A glutamate on one of the target's helices is the most distinctive residue of this site: the starting nanobody wraps its CDR2 loop around it in a run of backbone hydrogen bonds. The target is an addiction module toxin of the HicA family.

Target sequence: MPKLPNVKGKTLLKILEKEGYLLDHIQGSHHILRRQDGKKTTIPIHGSKDMPKGTLLGILTDLDISKDEFFLLLKKKK

Starting nanobody: EVQLVESGGGLVQPGGSLRLSCAASGFDFSEYAMSWVRQAPGKGLEWVATIGNLIETTFYVDSVKGRFTISRDNAKKSLYLQMNSLRAEDTAVYYCAKGVVTEGRLEYRGQGTLVTVSS

Folding the sequences together gives this model.
């Protein structure tokens, strides 16, 4: 099983906004993202720290993003 | 300045098909998600579909899933909406929009193209 890469919360937010996810609002360090079709997730942003892998996996699952799609998103952004 | 010009609307019978086009200029088309929205007579704007800019993820309102296909051609700076199995409730002016539909995004849409689905 391929390992999820290290990624910072604000990098993930920027990638998802470019792909058409909407920043709905912010509650403290938690950035609430949603799709126009109603799915949503919360991205915690803590400076320059990488996201815990469990948190990252949860976000991808909430948004129906496969690991392969996520690798492509990272590759296109970089 | 941002310009979006929609075309391809017309009168079609129920069950028919239309393909809408949107020509974009005045911005870096390939750097933005793009959307279609529509406005039925006497109604507000309804989001229809969005396509992402990085890997072109597509999103649709439930009422059009399986019938409409959004696509883009970044080299031609063009956005498309293939509409199949059209129904009377699809009658609307269709707008191409830069980005996702949010408050204030009305300034970044075209003049629209009318789709009428009628017997």
């Amino acid at each position: 099983m391929p390992k999820l890469p290290n990624v910072k919360g604000k990098t993930l937010l920027k990638i998802l906004e470019k792909e058409g996810y909407l920043l709905d609002h912010i509650q403290g360090s938690h950035h609430i993202l949603r799709r126009q079709d109603g799915k949503k997730t919360t991205i915690p942003i803590h400076g320059s720290k990488d996201m815990p892998k469990g948190t990252l996996l949860g976000i991808l699952t909430d948004l129906d993003i496969s690991k392969d799609e996520f690798f492509l998103l990272l590759k296109k952004k970089k | 300045e941002v310009q979006l010009v929609e075309s391809g609307g017309g009168l079609v019978q129920p069950g028919g098909s239309l393909r809408l086009s949107c020509a974009a200029s005045g911005f870096d088309f390939s750097e933005y998600a793009m959307s279609w929205v529509r406005q039925a007579p006497g109604k507000g704007l309804e989001w229809v579909a969005t396509i992402g800019n990085l890997i072109e993820t597509t999103f649709y309102v439930d009422s059009v899933k399986g019938r409409f296909t959004i696509s883009r051609d970044n080299a031609k700076k063009s956005l498309y909406l293939q509409m199949n199995s059209l129904r009377a409730e699809d009658t609307a002016v269709y707008y191409c929009a830069k980005g996702v539909v949010t408050e204030g995004r009305l300034e970044y849409r075209g003049q629209g193209t009318l789709v009428t689905v009628s017997s």

Numbering is sequential along each chain and follows no antibody scheme. The glutamate is the target's Glu19. Beside it, the binder's Leu54 and Ile55 lie against the target's helices, while Trp47, Phe59 and CDR3 cover the neighbouring loops and strands. All structures and binding outcomes here are computational estimates, and none has been measured.

## Step 1: Leu54Phe and Ile55Gln

With Leu54Phe and Ile55Gln together, predicted binding is weaker than for the start. Leu54 rested against the target's Ile15, Lys18, Leu73 and Lys76, and Ile55 against Glu19, Glu69, Leu72 and Leu73. The variant cannot be placed reliably on the target. Either the added bulk or the polar amide could disturb this largely hydrophobic patch.

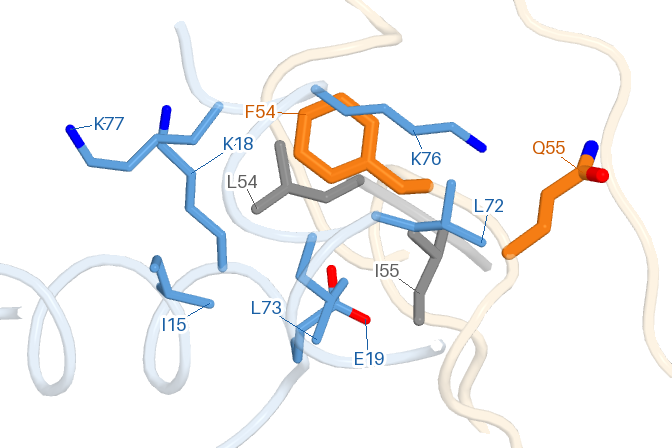
Leu54Phe and Ile55Gln, with old side chains in gray, new ones in orange and target residues, including Ile15, Glu19 and Leu73, in blue. Each close-up shows one of several predicted models, with close polar atoms joined by dashes; some don't hold up in repeat predictions, and the text doesn't count them.

## Step 2: Leu54Arg

Leu54Arg ranks lower than the start. The arginine hydrogen-bonds to the backbone of the target's Leu73 and Lys75, but gives up leucine's packing against Ile15, Lys18 and Lys76. The binder's Glu31 also loses its backbone hydrogen bond to target Lys18. In this setting, the new bonds apparently do not repay the losses.

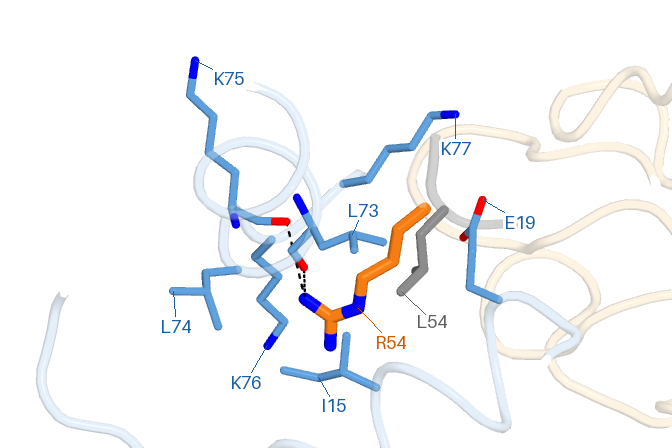
Leu54Arg beside the target's Ile15, Glu19, Leu73 and Lys75.

## Step 3: Ala33Glu

Computed binding goes down with Ala33Glu. The alanine, in CDR1, only grazes the target's Lys18, Glu19 and Gly20. Glutamate reaches Gly20, and the binder's Thr50 gains a hydrogen bond to target Gln36. Those gains do not explain the decline, which may reflect the cost of burying an unpaired charge.

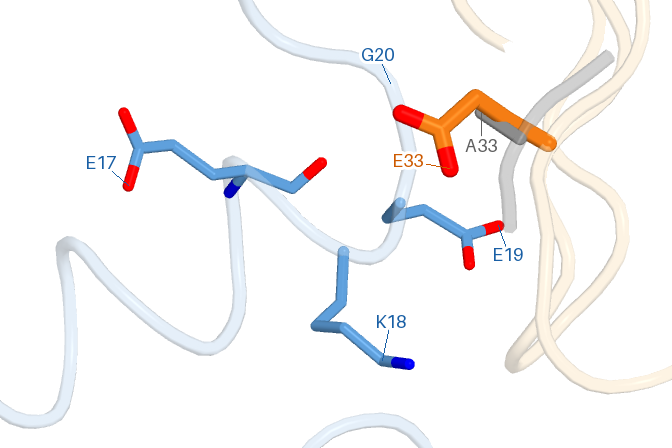
Ala33Glu facing the target's Glu17 through Gly20.

## Step 4: Phe59Asp

Phe59Asp comes out far behind the start in the prediction. The CDR2 phenylalanine lay across the target's Gly20, Tyr21 and Arg35, and with aspartate no dependable binding arrangement emerges. A short, charged side chain probably cannot replace the ring's broad surface.

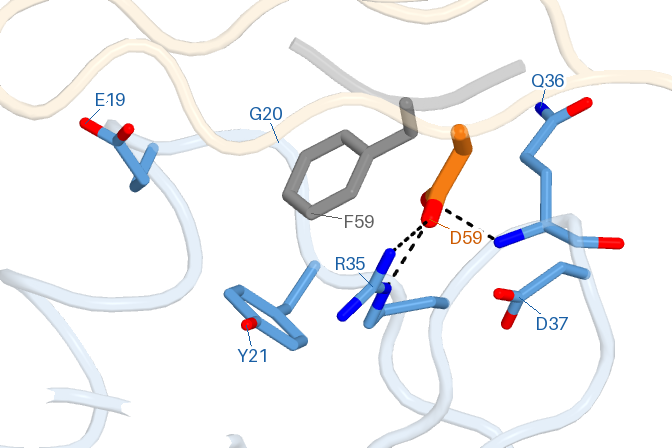
Phe59Asp with the target's Gly20, Tyr21, Arg35 and Asp37.

## Step 5: Gly52Glu

Gly52Glu is predicted to destabilize the complex severely. This CDR2 glycine has only a glancing contact with the target's Lys18 and Glu19, and the variant's position on the target is uncertain. There may be no room for a side chain here, especially one bringing negative charge toward Glu19.

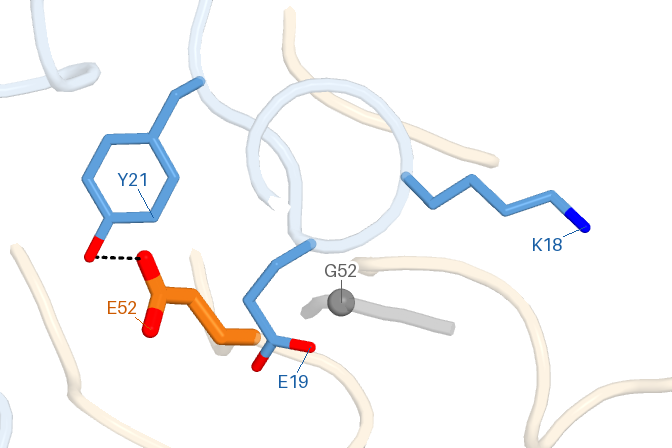
Gly52Glu near the target's Lys18, Glu19 and Tyr21.

## Step 6: Ala33Gln and Leu54Met

The pair Ala33Gln and Leu54Met ranks lower than the start. Gln33 adds hydrogen bonds to the backbone of the target's Glu17 and Lys18, while Met54 trades contact with Ile15 for Lys77. However, the binder's Glu31 and Asn53 lose their backbone hydrogen bonds to Lys18. New contacts seem to displace existing ones, though neither edit can be singled out.

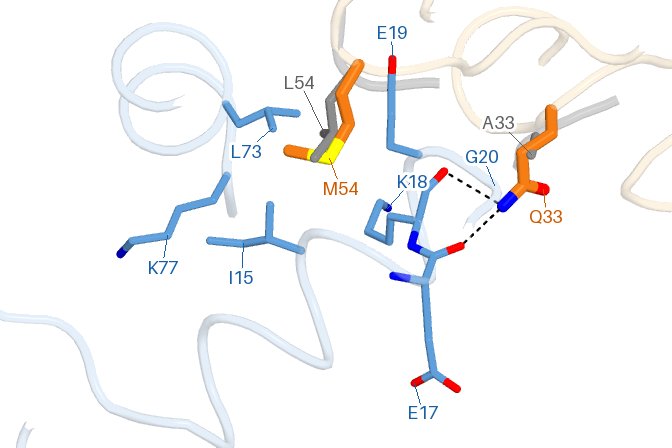
Ala33Gln and Leu54Met among the target's Ile15, Glu17, Lys18, Leu73 and Lys77.

## Step 7: Asn53Gly and Phe59Asp

Predicted binding is weaker with Asn53Gly and Phe59Asp. Asp59 forms a salt bridge with the target's Arg35 but sits near the like charge of Asp37. Gly53, in CDR2, keeps the backbone bond to target Glu19 and drops asparagine's contacts with Lys18, which the binder's Tyr32 and Ala33 now engage. The setback is smaller than with Phe59Asp alone, suggesting that the glycine partly compensates.

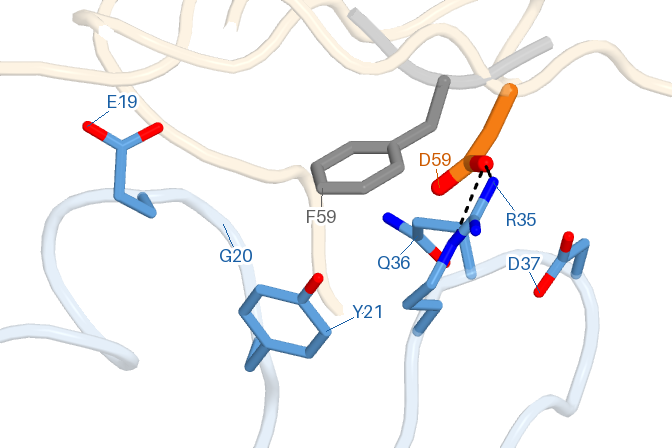
Phe59Asp opposite the target's Arg35, Gln36 and Asp37.

## Step 8: Glu56Ala and Phe59Val

Glu56Ala with Phe59Val comes out behind in the prediction. CDR2 position 56 bonds to the target's Glu19 through its backbone, and alanine preserves that. Val59 touches target Arg35 and Asp37 but no longer covers Gly20 and Tyr21, and the binder's Glu31 and Asn53 lose backbone bonds to Lys18. Losing the ring is a plausible cause, although the edits were not tested separately.

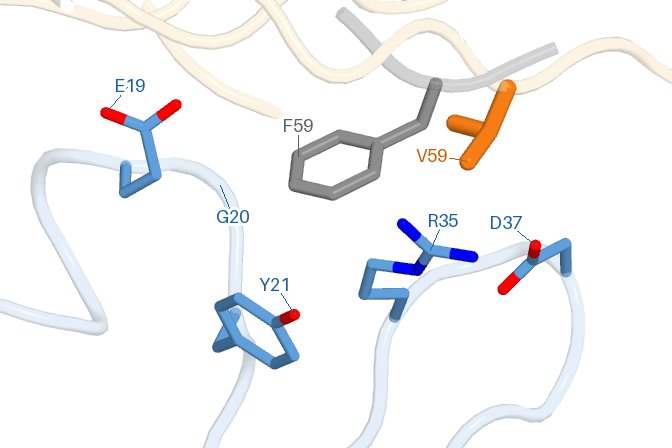
Phe59Val with the target's Gly20, Tyr21, Arg35 and Asp37.

## Step 9: Thr50Tyr and Thr57His

Computed binding falls when Thr50Tyr and Thr57His enter CDR2. Where Thr50 hardly met the target, tyrosine reaches Gln36 and the backbone of Glu19. His57 abandons threonine's bonds to Glu19 for the target's Ile65 and Glu69, and the binder's Glu31 and Asn53 again lose backbone bonds to Lys18. The larger side chains may push the loop out of position. The start remains the best design so far.

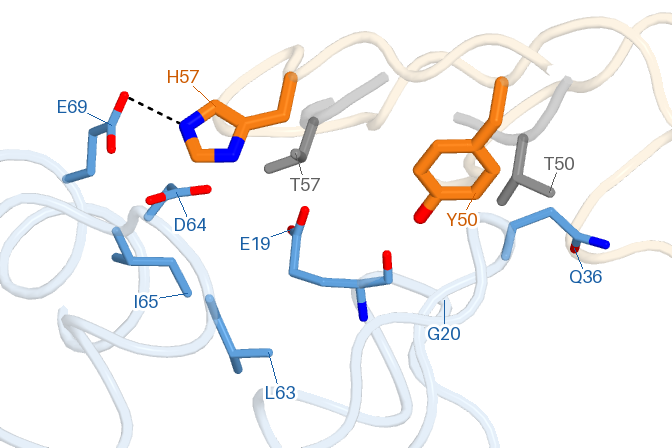
Thr50Tyr and Thr57His with the target's Glu19, Gln36, Ile65 and Glu69.

## Step 10: Val100Ala

Val100Ala ranks higher than the start and is carried forward. This CDR3 residue sits against the target's Gly20 and Leu22 both before and after. The binder's Phe59 exchanges contact with target Tyr21 for Asp37, and its Thr102 leaves Leu22. The contacts offer no clear explanation, though a smaller side chain may let the surfaces settle together more easily.

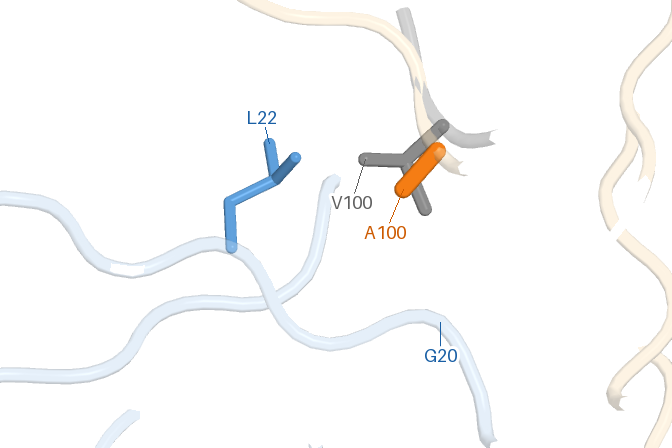
Val100Ala beside the target's Gly20 and Leu22.

## Step 11: Asn53Gly and Leu54Arg

Adding Asn53Gly and Leu54Arg makes predicted binding stronger, and both join Ala100 in the best design so far. Both positions keep their backbone bonds to the target's Glu19 while releasing Lys18. Arg54 lies against target Leu72 and Leu73 and hydrogen-bonds to their backbone and that of Lys75. Arginine suits such a spot, since the end of a helix exposes carbonyl oxygens. In CDR1, Asp28 and Glu31 form salt bridges with target Lys77, with Glu31 leaving Lys18.

Leu54Arg alone ranked lower in step 2, so its effect appears to depend on context. Glycine may give the loop freedom to position it, but Ala100 is also new since then.

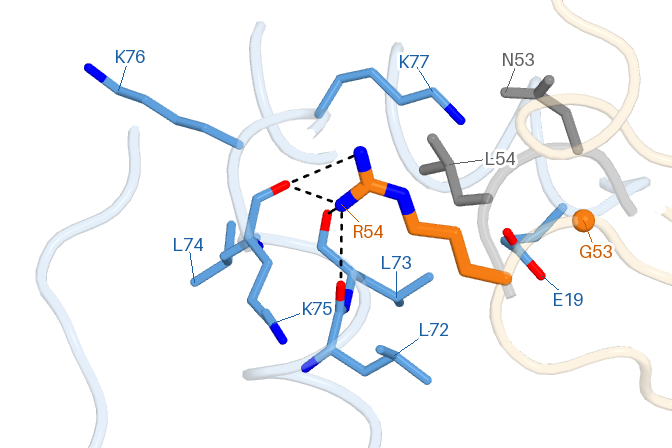
Asn53Gly and Leu54Arg with the target's Glu19 and Leu72 through Lys77.

## Step 12: Phe59Asp

On this updated design, Phe59Asp sends computed binding sharply down. The ring's packing against the target's Arg35 and Asp37 gives way to a salt bridge with the former and a like charge near the latter. CDR1 also loses its hold on target Lys77. The new ion pair seems a poor exchange for the ring.

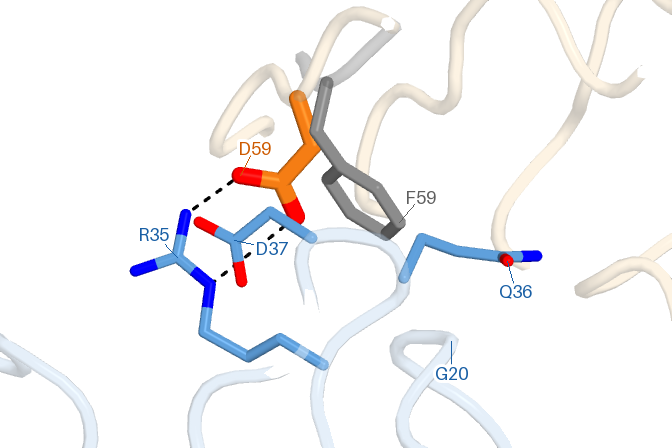
Phe59Asp near the target's Gly20, Arg35, Gln36 and Asp37.

## Step 13: Asp28Tyr

Asp28Tyr is predicted to destabilize the complex relative to the best design so far. The CDR1 aspartate paired with the target's Lys77, whereas tyrosine finds no lasting partner. The binder's Glu31 loses its salt bridge to that lysine too, suggesting that negative charge at position 28 helps secure this edge of the interface.

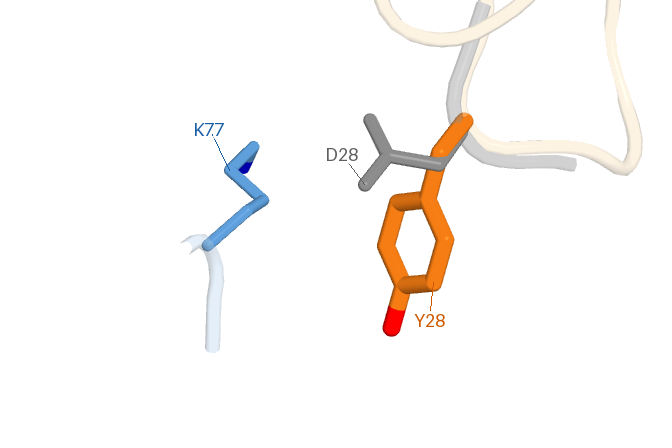
Asp28Tyr and the target's Lys77.

## Step 14: Ile55Leu

Ile55Leu comes out ahead in the prediction and is kept. Leucine retains the backbone bond to the target's Glu19 and the packing against Glu19, Glu69 and Leu73, while dropping Ile65. The binder's Gly53 gains a bond between its backbone and that of target Lys18, and Asp28 now also rests against Lys77. Moving the side chain's branch point outward may let the loop seat more snugly.

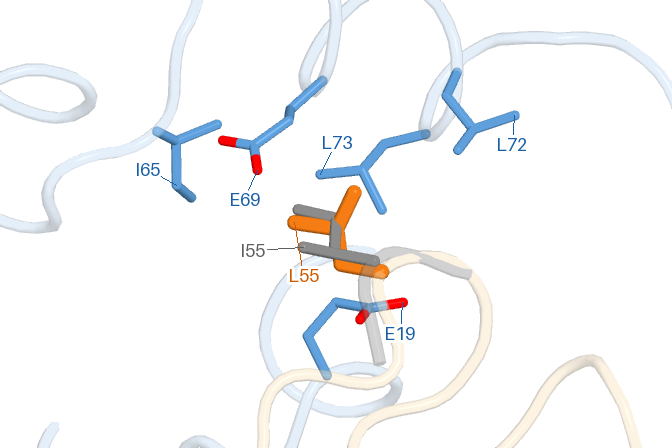
Ile55Leu among the target's Glu19, Ile65, Glu69, Leu72 and Leu73.

## Step 15: Phe59Asp

With Leu55 in place, Phe59Asp ranks far lower than the best design so far. Phenylalanine covered the target's Gly20, Arg35 and Asp37. Aspartate touches Gln36 and Asp37 and bonds to the Asp37 backbone, but brings the negative charges close together. The binder's framework Trp47 loses contact with Asp37, and Gly53 loses its bond to Lys18. Lost packing and repulsion probably both contribute.

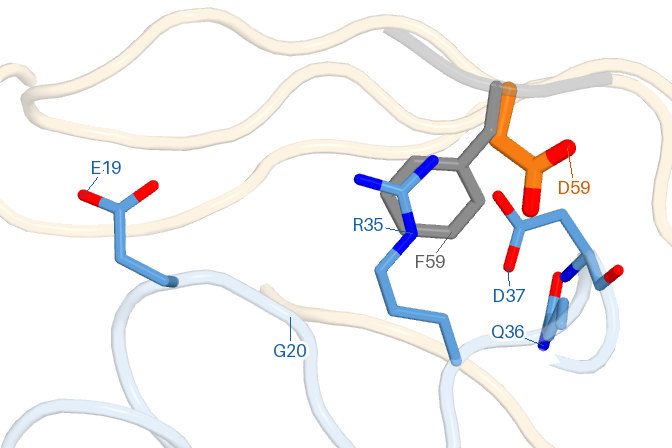
Phe59Asp alongside the target's Gly20, Arg35, Gln36 and Asp37.

## Step 16: Glu31Pro

Glu31Pro weakens predicted binding. The glutamate leaned on the target's Lys77, while proline merely brushes Lys18, Glu19 and Lys77. The binder's Arg54 also loses its hydrogen bonds to the backbone of target Leu72 and Leu73. Proline's rigid ring may reshape CDR1 enough to disturb the neighbouring loop.

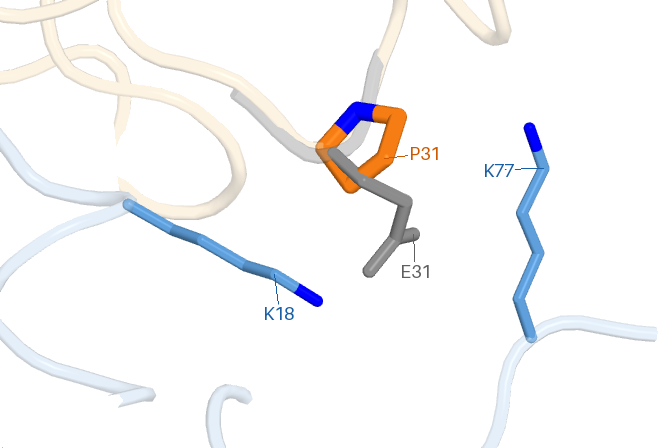
Glu31Pro with the target's Lys18 and Lys77.

## Step 17: Gly53Arg and Thr57Gly

Together, Gly53Arg and Thr57Gly fall far behind the best design so far in the prediction. Gly53 made backbone bonds to the target's Lys18 and Glu19, while Thr57 by now only skimmed Arg35. The variant yields no trustworthy model of the complex. Arginine could crowd the turn or glycine could loosen the loop, and this step cannot separate the two.

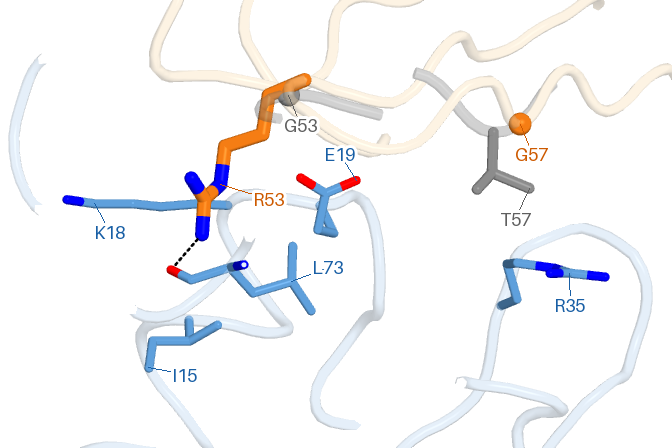
Gly53Arg and Thr57Gly with the target's Lys18, Glu19, Arg35 and Leu73.

## The final design and what the target wants

The best design overall comes from step 14. It carries Asn53Gly, Leu54Arg, Ile55Leu and Val100Ala, its predicted binding is far stronger than the start's, and its interface is modelled with confidence.

Final sequence: EVQLVESGGGLVQPGGSLRLSCAASGFDFSEYAMSWVRQAPGKGLEWVATIGGRLETTFYVDSVKGRFTISRDNAKKSLYLQMNSLRAEDTAVYYCAKGAVTEGRLEYRGQGTLVTVSS

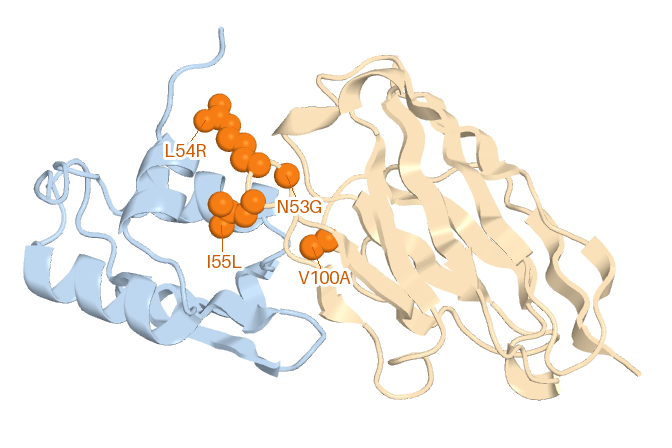
The whole final complex, with the target in pale blue, the binder in pale orange and side chains that differ from the start as orange spheres.

The predictions favor a CDR2 loop that presents its backbone to the target's Lys18 and Glu19, with glycine at binder positions 52 and 53. Leucine at 55 supplies hydrophobic packing. Arginine at 54 bonds to the helix end around target Leu73, and is favored in the company of Gly53 and Ala100.

Around that core, they favor phenylalanine at binder position 59 over the target's Gly20, Arg35 and Asp37, a small alanine at 100 against Gly20 and Leu22, and acidic residues at 28 and 31 near Lys77. The binder's Trp47 and Val101 also contact target Gln36, but were never varied.

They most strongly disfavor aspartate at 59, even when it forms a salt bridge, glutamate at 52, and Arg53 combined with Gly57. Glutamate at 33, tyrosine at 28 and proline at 31 also rank lower. Larger side chains that add contacts of their own deserve caution, since in these models they often cost the binder backbone hydrogen bonds it already had.